# A minibinder for the GGDEF domain of Mb1389c

The surface this binder covers lies on the GGDEF domain of Mb1389c, an uncharacterized protein from Mycobacterium bovis. It is a largely hydrophobic patch, made of strands rich in leucine, isoleucine and valine, a neighbouring helix, and proline-containing loops at the edges.

Target sequence: GPVAALFLDLDRLKAINDYLGHAAGDQFIHVFAQRIGDALVGESLIARLGGDEFVLIPASPMSADAAQPLAERLRDQLKDHVAIGGEVLTRTVSIGVASGTPGQHTPSDLLRRADQAALAAKHAGGDSVAIFTA

Starting binder sequence: EPFTEDQLMFTILLLGMIIYEIKERGDLNAEEVKERIRDTARQLARYSPAYTLEEYIDLLQGYFNELAQ

Folding the sequences together gives this model.
Amino acid sequence: GPVAALFLDLDRLKAINDYLGHAAGDQFIHVFAQRIGDALVGESLIARLGGDEFVLIPASPMSADAAQPLAERLRDQLKDHVAIGGEVLTRTVSIGVASGTPGQHTPSDLLRRADQAALAAKHAGGDSVAIFTA
Amino acid sequence: EPFTEDQLMFTILLLGMIIYEIKERGDLNAEEVKERIRDTARQLARYSPAYTLEEYIDLLQGYFNELAQ
Repeated sequence: GPVAALFLDLDRLKAINDYLGHAAGDQFIHVFAQRIGDALVGESLIARLGGDEFVLIPASPMSADAAQPLAERLRDQLKDHVAIGGEVLTRTVSIGVASGTPGQHTPSDLLRRADQAALAAKHAGGDSVAIFTA
Repeated sequence: EPFTEDQLMFTILLLGMIIYEIKERGDLNAEEVKERIRDTARQLARYSPAYTLEEYIDLLQGYFNELAQ
């Protein structure tokens, strides 16, 4: 079976940085990363690319279609209040899902496809999951 | 269902490539790369008993070094 990857972007982080400063934005990302870790215990490997981007790799083989329910559950679970600097903020995520088969795809192909799907979700208004289509 | 050997190696290569790309962007210094490799290996060891923690570290470090050449 294939290896799935979820490329996750935090929606509207720039607005937090602009409103409350970069220290608050960094704190928000820290809380966010903690929540991703908590939500995925026992299910996925987590790699932070930097800033507000994460790559999540389910710890068992699955297609992108099979990974969609995990992505939707994560999107819903991360949709919660964060208290930062006396403010209470709500944020959403854009998630791109792709899969790759060893011998047919490279790891670079998989990452690029998940990234493209995440970008499509973001351009469609965010707060959504998109599956990579060729 | 656990990864096959091919799927596991694919995943290790993907994770090593991610660390290398962040380092090449200038977002990680050498010590931070070591920490990322170690953290990644811990995750791999938790979910797949195919290799020991030290073996995962060696595999990730080896691929990272290969990309750096």

The binder has 69 residues. Its first helix lies across the target's strands and helix, while its second meets the strand around target Leu45. All structures and binding effects described here come from computation, not from experiment. Each mutant is built on the current lead, meaning the best design so far, and is compared with it.

## E1S and F3P

Q: What happens when Glu1 becomes serine and Phe3 becomes proline in the binder's opening loop?

A: Computed binding stays about the same. Glu1 only grazes target Ser60 and Pro61, whereas Ser1 makes a backbone hydrogen bond to Ser60. Phe3 rests against target Ala59, Ser60 and Pro61, but the smaller Pro3 reaches only Pro61. The gain and loss may cancel, or this loop may contribute little. The starting design remains the current lead.

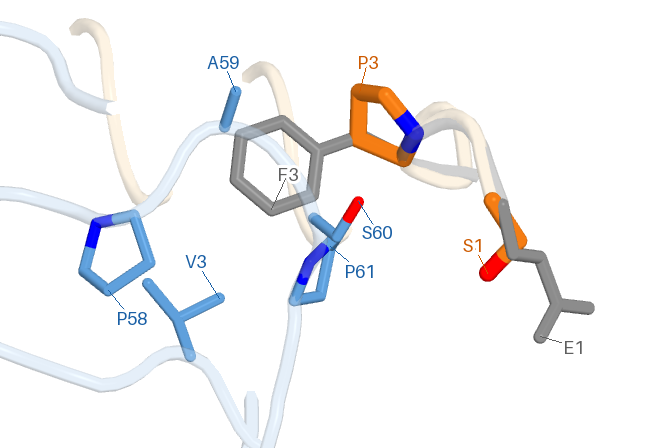
E1S and F3P are shown near target Ala59, Ser60 and Pro61, with old side chains in gray, new ones in orange and target residues in blue. Only one of the repeated predictions is pictured each time, with dashes for its possible hydrogen bonds; the text counts only contacts that most of the models share.

## L13F and Q43W

Q: How does the binder fare with phenylalanine for Leu13 in its first helix and tryptophan for Gln43 in its second?

A: This mutant is predicted to bind far more weakly. In the current lead, Leu13 brushes target Pro107, while Gln43 lies against target Leu45 and Ile46 and hydrogen-bonds to the Ile46 backbone. The mutant cannot be placed reliably on the target, so its contacts are unknown. One or both rings may be too bulky, but their effects cannot be separated. Neither replacement is kept.

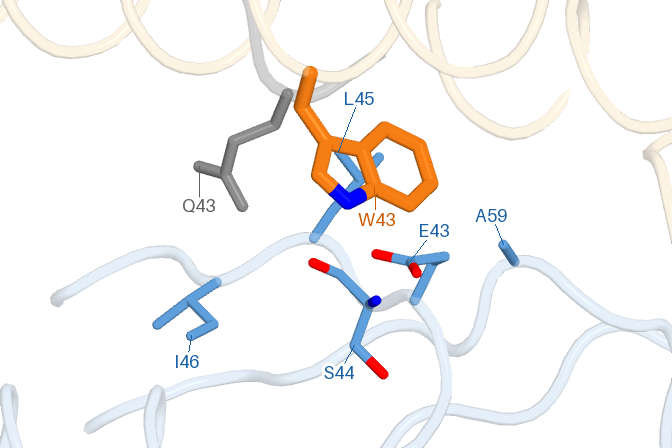
Q43W is shown with target Ser44, Leu45 and Ile46.

## L14M and M17S

Q: What follows from changing Leu14 to methionine and Met17 to serine, both in the binder's first helix?

A: The prediction is essentially unchanged. Met14 keeps the leucine's contacts with target Ile57 and Pro107 and extends to Leu110 and Leu111. Ser17, however, only skims target Ser108 and Leu111, where Met17 lies against both and against Pro107. Extra hydrophobic contact at one position may offset its loss at the other. The current lead stands.

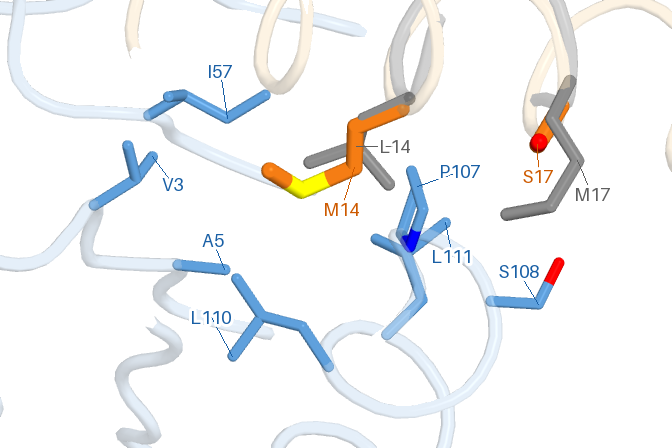
L14M and M17S are shown with target Ile57, Pro107, Ser108, Leu110 and Leu111.

## L13D and M17L

Q: What if the binder's first helix takes aspartate in place of Leu13 and leucine in place of Met17?

A: The mutant comes out slightly ahead in the prediction. Asp13 settles against target Pro107, which Leu13 hardly reaches, and Leu17 covers target Pro107, Ser108 and Leu111 as the methionine does. Binder Ile18 also gains contact with target Leu111, and binder Phe10 with target His105. The two helices may fit together a little more closely, though neither replacement can be credited alone. Both are carried forward.

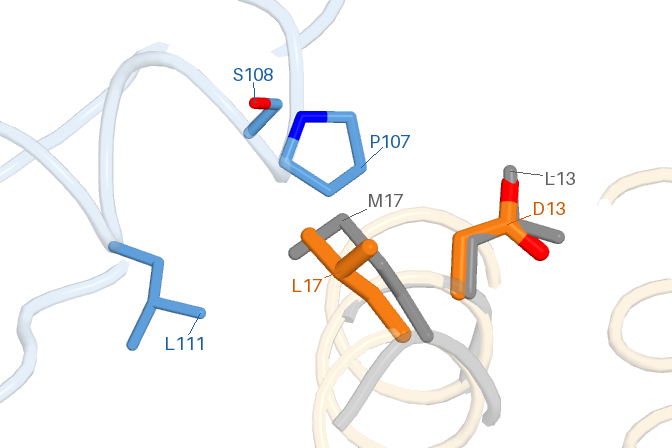
L13D and M17L are shown with target Pro107, Ser108 and Leu111.

## L67Y

Q: Leu67 sits in the binder's third helix. What does tyrosine do there?

A: Computed binding goes up slightly. Leu67 has no lasting contact with the target, while the longer Tyr67 just reaches target Pro107. The ring may add a little cover at the rim of the interface, although so light a touch is an uncertain explanation. L67Y joins L13D and M17L in the current lead.

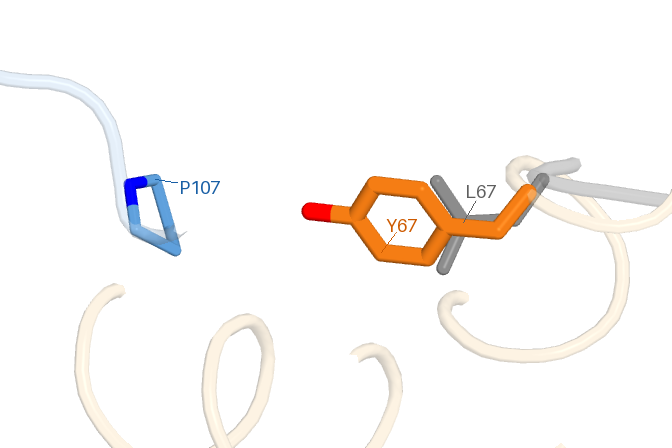
L67Y is shown with target Pro107.

## E21K and D27F

Q: What is the effect of lysine for Glu21 in the binder's first helix, together with phenylalanine for Asp27 in the following loop?

A: The mutant comes out about level in the prediction. Lys21 lies against target Leu111, which Glu21 only grazes. Phe27 rests on target Gly50, replacing the faint contact of Asp27 with target Leu49. Meanwhile, binder Ile18 loses target Ala47, Leu49 and Leu111, so packing seems to be redistributed with no net benefit. The pair is not kept.

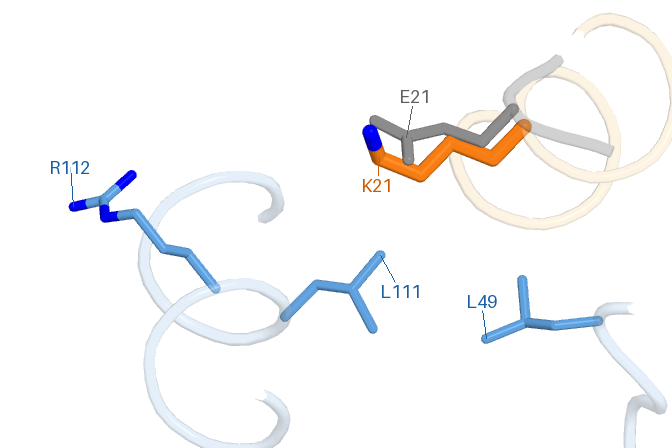
E21K is shown with target Leu49, Leu111 and Arg112.

## Q43M

Q: How does methionine compare with Gln43 in the binder's second helix?

A: It is predicted to bind about equally well. Gln43 touches target Leu45 and hydrogen-bonds to the backbone of target Ile46. Methionine, similar in length but nonpolar, gives up that bond and lies against both residues. The hydrogen bond therefore appears dispensable, at least when hydrophobic contact takes its place. The current lead keeps Gln43.

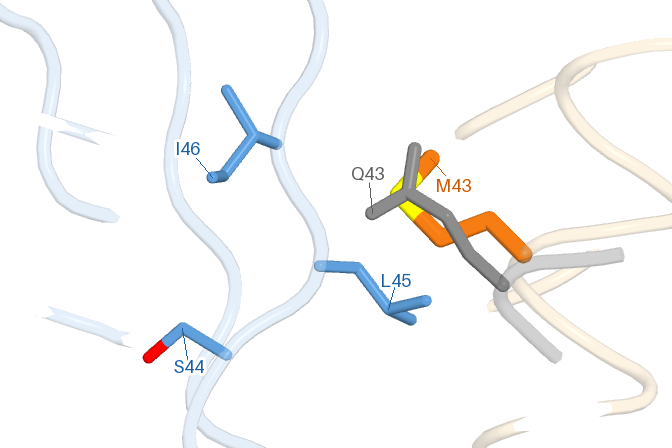
Q43M is shown with target Ser44, Leu45 and Ile46.

## D13L and L17Y

Q: What happens in the binder's first helix when Asp13 returns to leucine and Leu17 becomes tyrosine?

A: The mutant is predicted to bind worse. Leu13 makes only glancing contact with target Pro107, where Asp13 sits snugly. Tyr17 retains target Ser108 and Leu111 but loses Pro107. Nearby, binder Ile18 loses target Leu111, and binder Arg25 loses target Leu49. A looser fit against the target helix is a plausible cause, and either replacement could be responsible. Both are set aside.

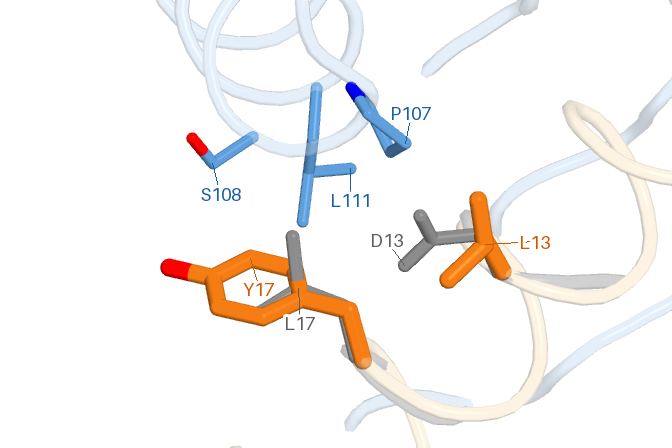
D13L and L17Y are shown with target Pro107, Ser108 and Leu111.

## E21K

Q: What does lysine for Glu21, in the binder's first helix, do by itself?

A: Computed binding hardly moves. Lys21 again turns a light touch on target Leu111 into fuller contact, probably through the hydrocarbon part of its side chain, while binder Arg25 loses target Leu49. Reversing the charge has so little effect that charge seems unimportant here. The current lead is unchanged.

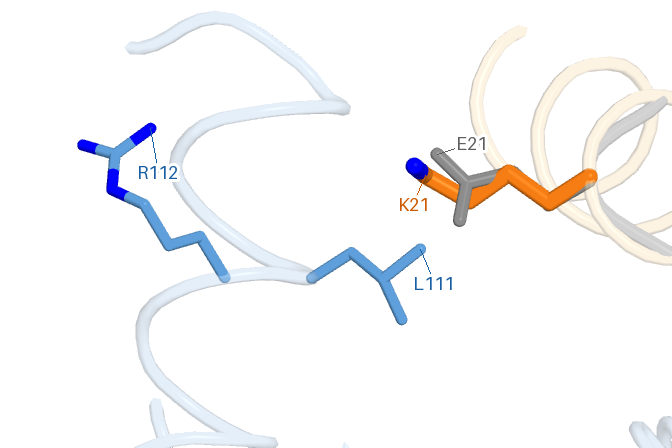
E21K is shown with target Leu111 and Arg112.

## D27F

Q: What does phenylalanine for Asp27, in the loop after the binder's first helix, do by itself?

A: The replacement is computed to be roughly neutral. Asp27 skims target Leu49, whereas Phe27 lies on target Gly51. Binder Ile18 and Ile22 both gain target Arg48 and lose Leu49, and Ile18 also loses target Ala47. As in the earlier mutant carrying this ring, contacts appear to be traded for others of similar worth. Asp27 stays.

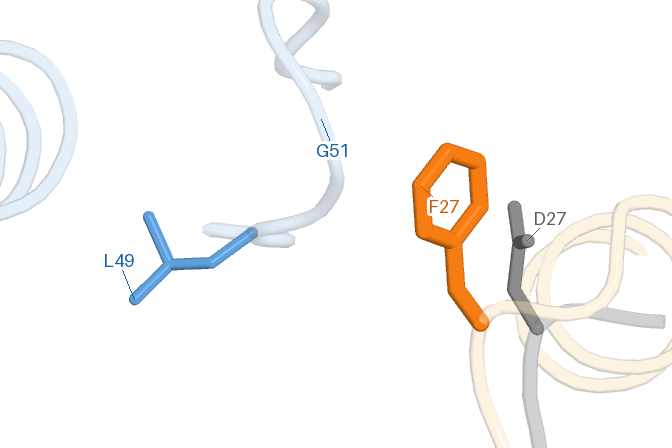
D27F is shown with target Leu49 and Gly51.

## F10V

Q: How does the design respond when Phe10, in the binder's first helix, becomes valine?

A: Computed binding goes down sharply. The Phe10 ring nestles among target Val3, Pro102, Thr106, Pro107 and Leu110, bridging strand, loop and helix. Valine reaches only Val3 and Pro102. It is still hydrophobic, so the likely problem is size: it leaves much of the pocket empty. Because this replacement is made alone, the loss can be assigned to it. Phe10 is retained.

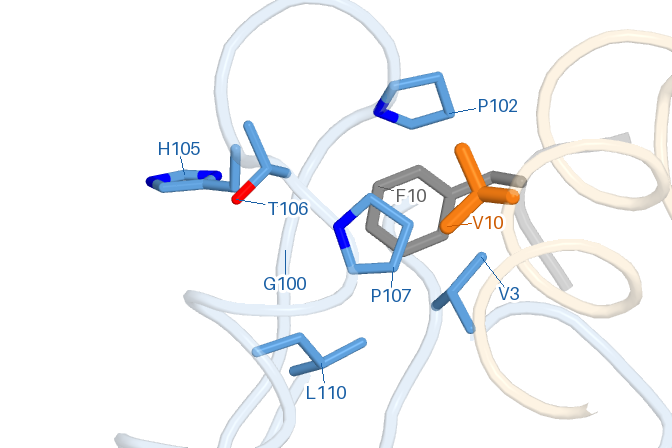
F10V is shown with target Val3, Pro102, Thr106, Pro107 and Leu110.

## F3P and Y47V

Q: What results from proline for Phe3 in the binder's opening loop, combined with valine for Tyr47 in its second helix?

A: Predicted binding is much as before. Pro3 keeps target Pro61 but loses Ala59 and Ser60. Val47 still meets target Leu45 and Ala59, but lacks the tyrosine's packing against target Gly42 and its hydrogen bond to that backbone. These rings seem to matter much less than that of Phe10, though new contacts, such as binder Thr11 with target Ile57, may compensate. Neither replacement is adopted.

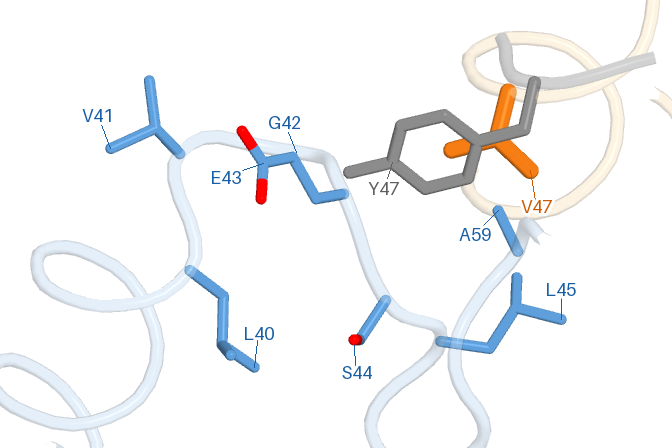
Y47V is shown with target Gly42, Leu45 and Ala59.

## E1S and F3L

Q: What if the binder's opening loop carries serine for Glu1 and leucine for Phe3?

A: The mutant comes out slightly behind in the prediction. Ser1 again replaces a faint contact with a backbone hydrogen bond to target Ser60, and Leu3 meets target Ala59, Ser60 and Pro61 just as Phe3 does. These local contacts do not explain the decline. Losses elsewhere may contribute, including that of binder Asp6 with target Pro102, but this also occurs in neutral mutants. The current lead stands.

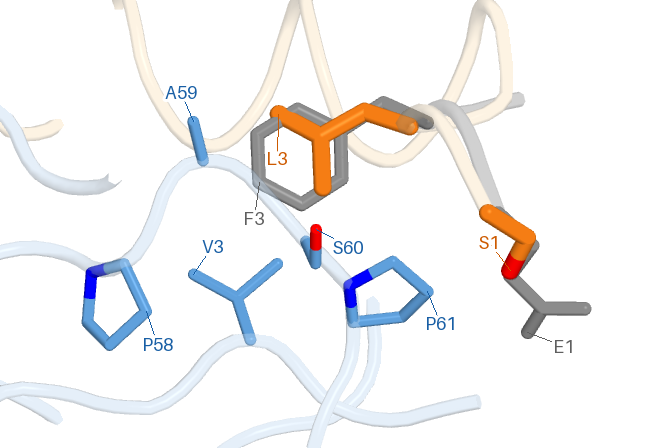
E1S and F3L are shown with target Ala59, Ser60 and Pro61.

## E21K and I22A

Q: What happens when lysine for Glu21 is paired with alanine for Ile22 in the binder's first helix?

A: This mutant is predicted to bind more tightly. Where Glu21 only brushes target Leu111, Lys21 lies against both Leu111 and Leu49. Ala22 keeps the isoleucine's contact with target Leu49, and binder Tyr47 gains target Glu43. Since E21K alone is neutral on the same lead, the gain appears to need I22A, either by itself or in cooperation with the lysine. The smaller alanine may leave room for Lys21 to reach Leu49. Both replacements are kept.

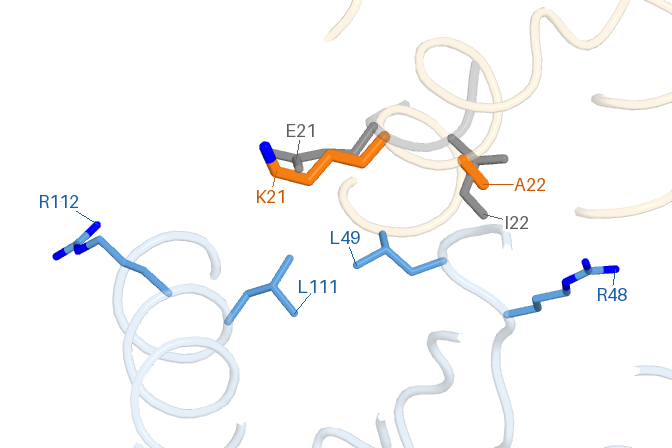
E21K and I22A are shown with target Arg48, Leu49, Leu111 and Arg112.

## L13D, M17L, E21K, I22A and L67Y together

The best design overall carries these five replacements. It is predicted to bind far better than the starting design, and its interface is modelled with confidence.

Final binder sequence: EPFTEDQLMFTIDLLGLIIYKAKERGDLNAEEVKERIRDTARQLARYSPAYTLEEYIDLLQGYFNEYAQ

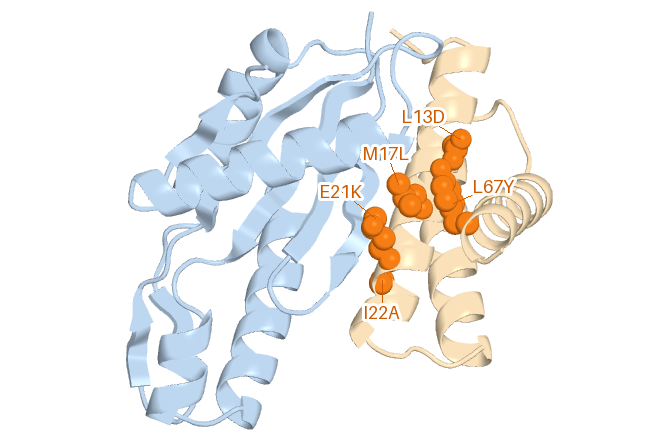
The whole final complex is shown with the target in pale blue, the binder in pale orange and the side chains that differ from the start as orange spheres.

## What this target wants from a binder

The predictions favor a first helix with a hydrophobic face and a large ring at binder position 10, filling the pocket between target Val3, Pro102, Pro107 and Leu110. Binder Leu14 and Leu15 continue that face over target Ile57, and binder Ile18 spans target Ala47, Leu49, Val55 and Leu111, although their individual contributions are untested.

Against the target helix, the predictions slightly favor binder Asp13 paired with Leu17, and Tyr67 at the rim. Near target Leu49 and Leu111, they favor the binder's long Lys21 beside a small Ala22. In that design, binder Arg25 forms a salt bridge with target Glu53, while binder Arg36 and Gln43 hydrogen-bond to the target's strand backbone.

There appears to be some freedom at binder positions 3, 27 and 47, and methionine is tolerated at 43. The predictions argue most strongly against shrinking Phe10 to valine and against combining Phe13 with Trp43. They also disfavor Leu13 with Tyr17 and, slightly, Ser1 with Leu3.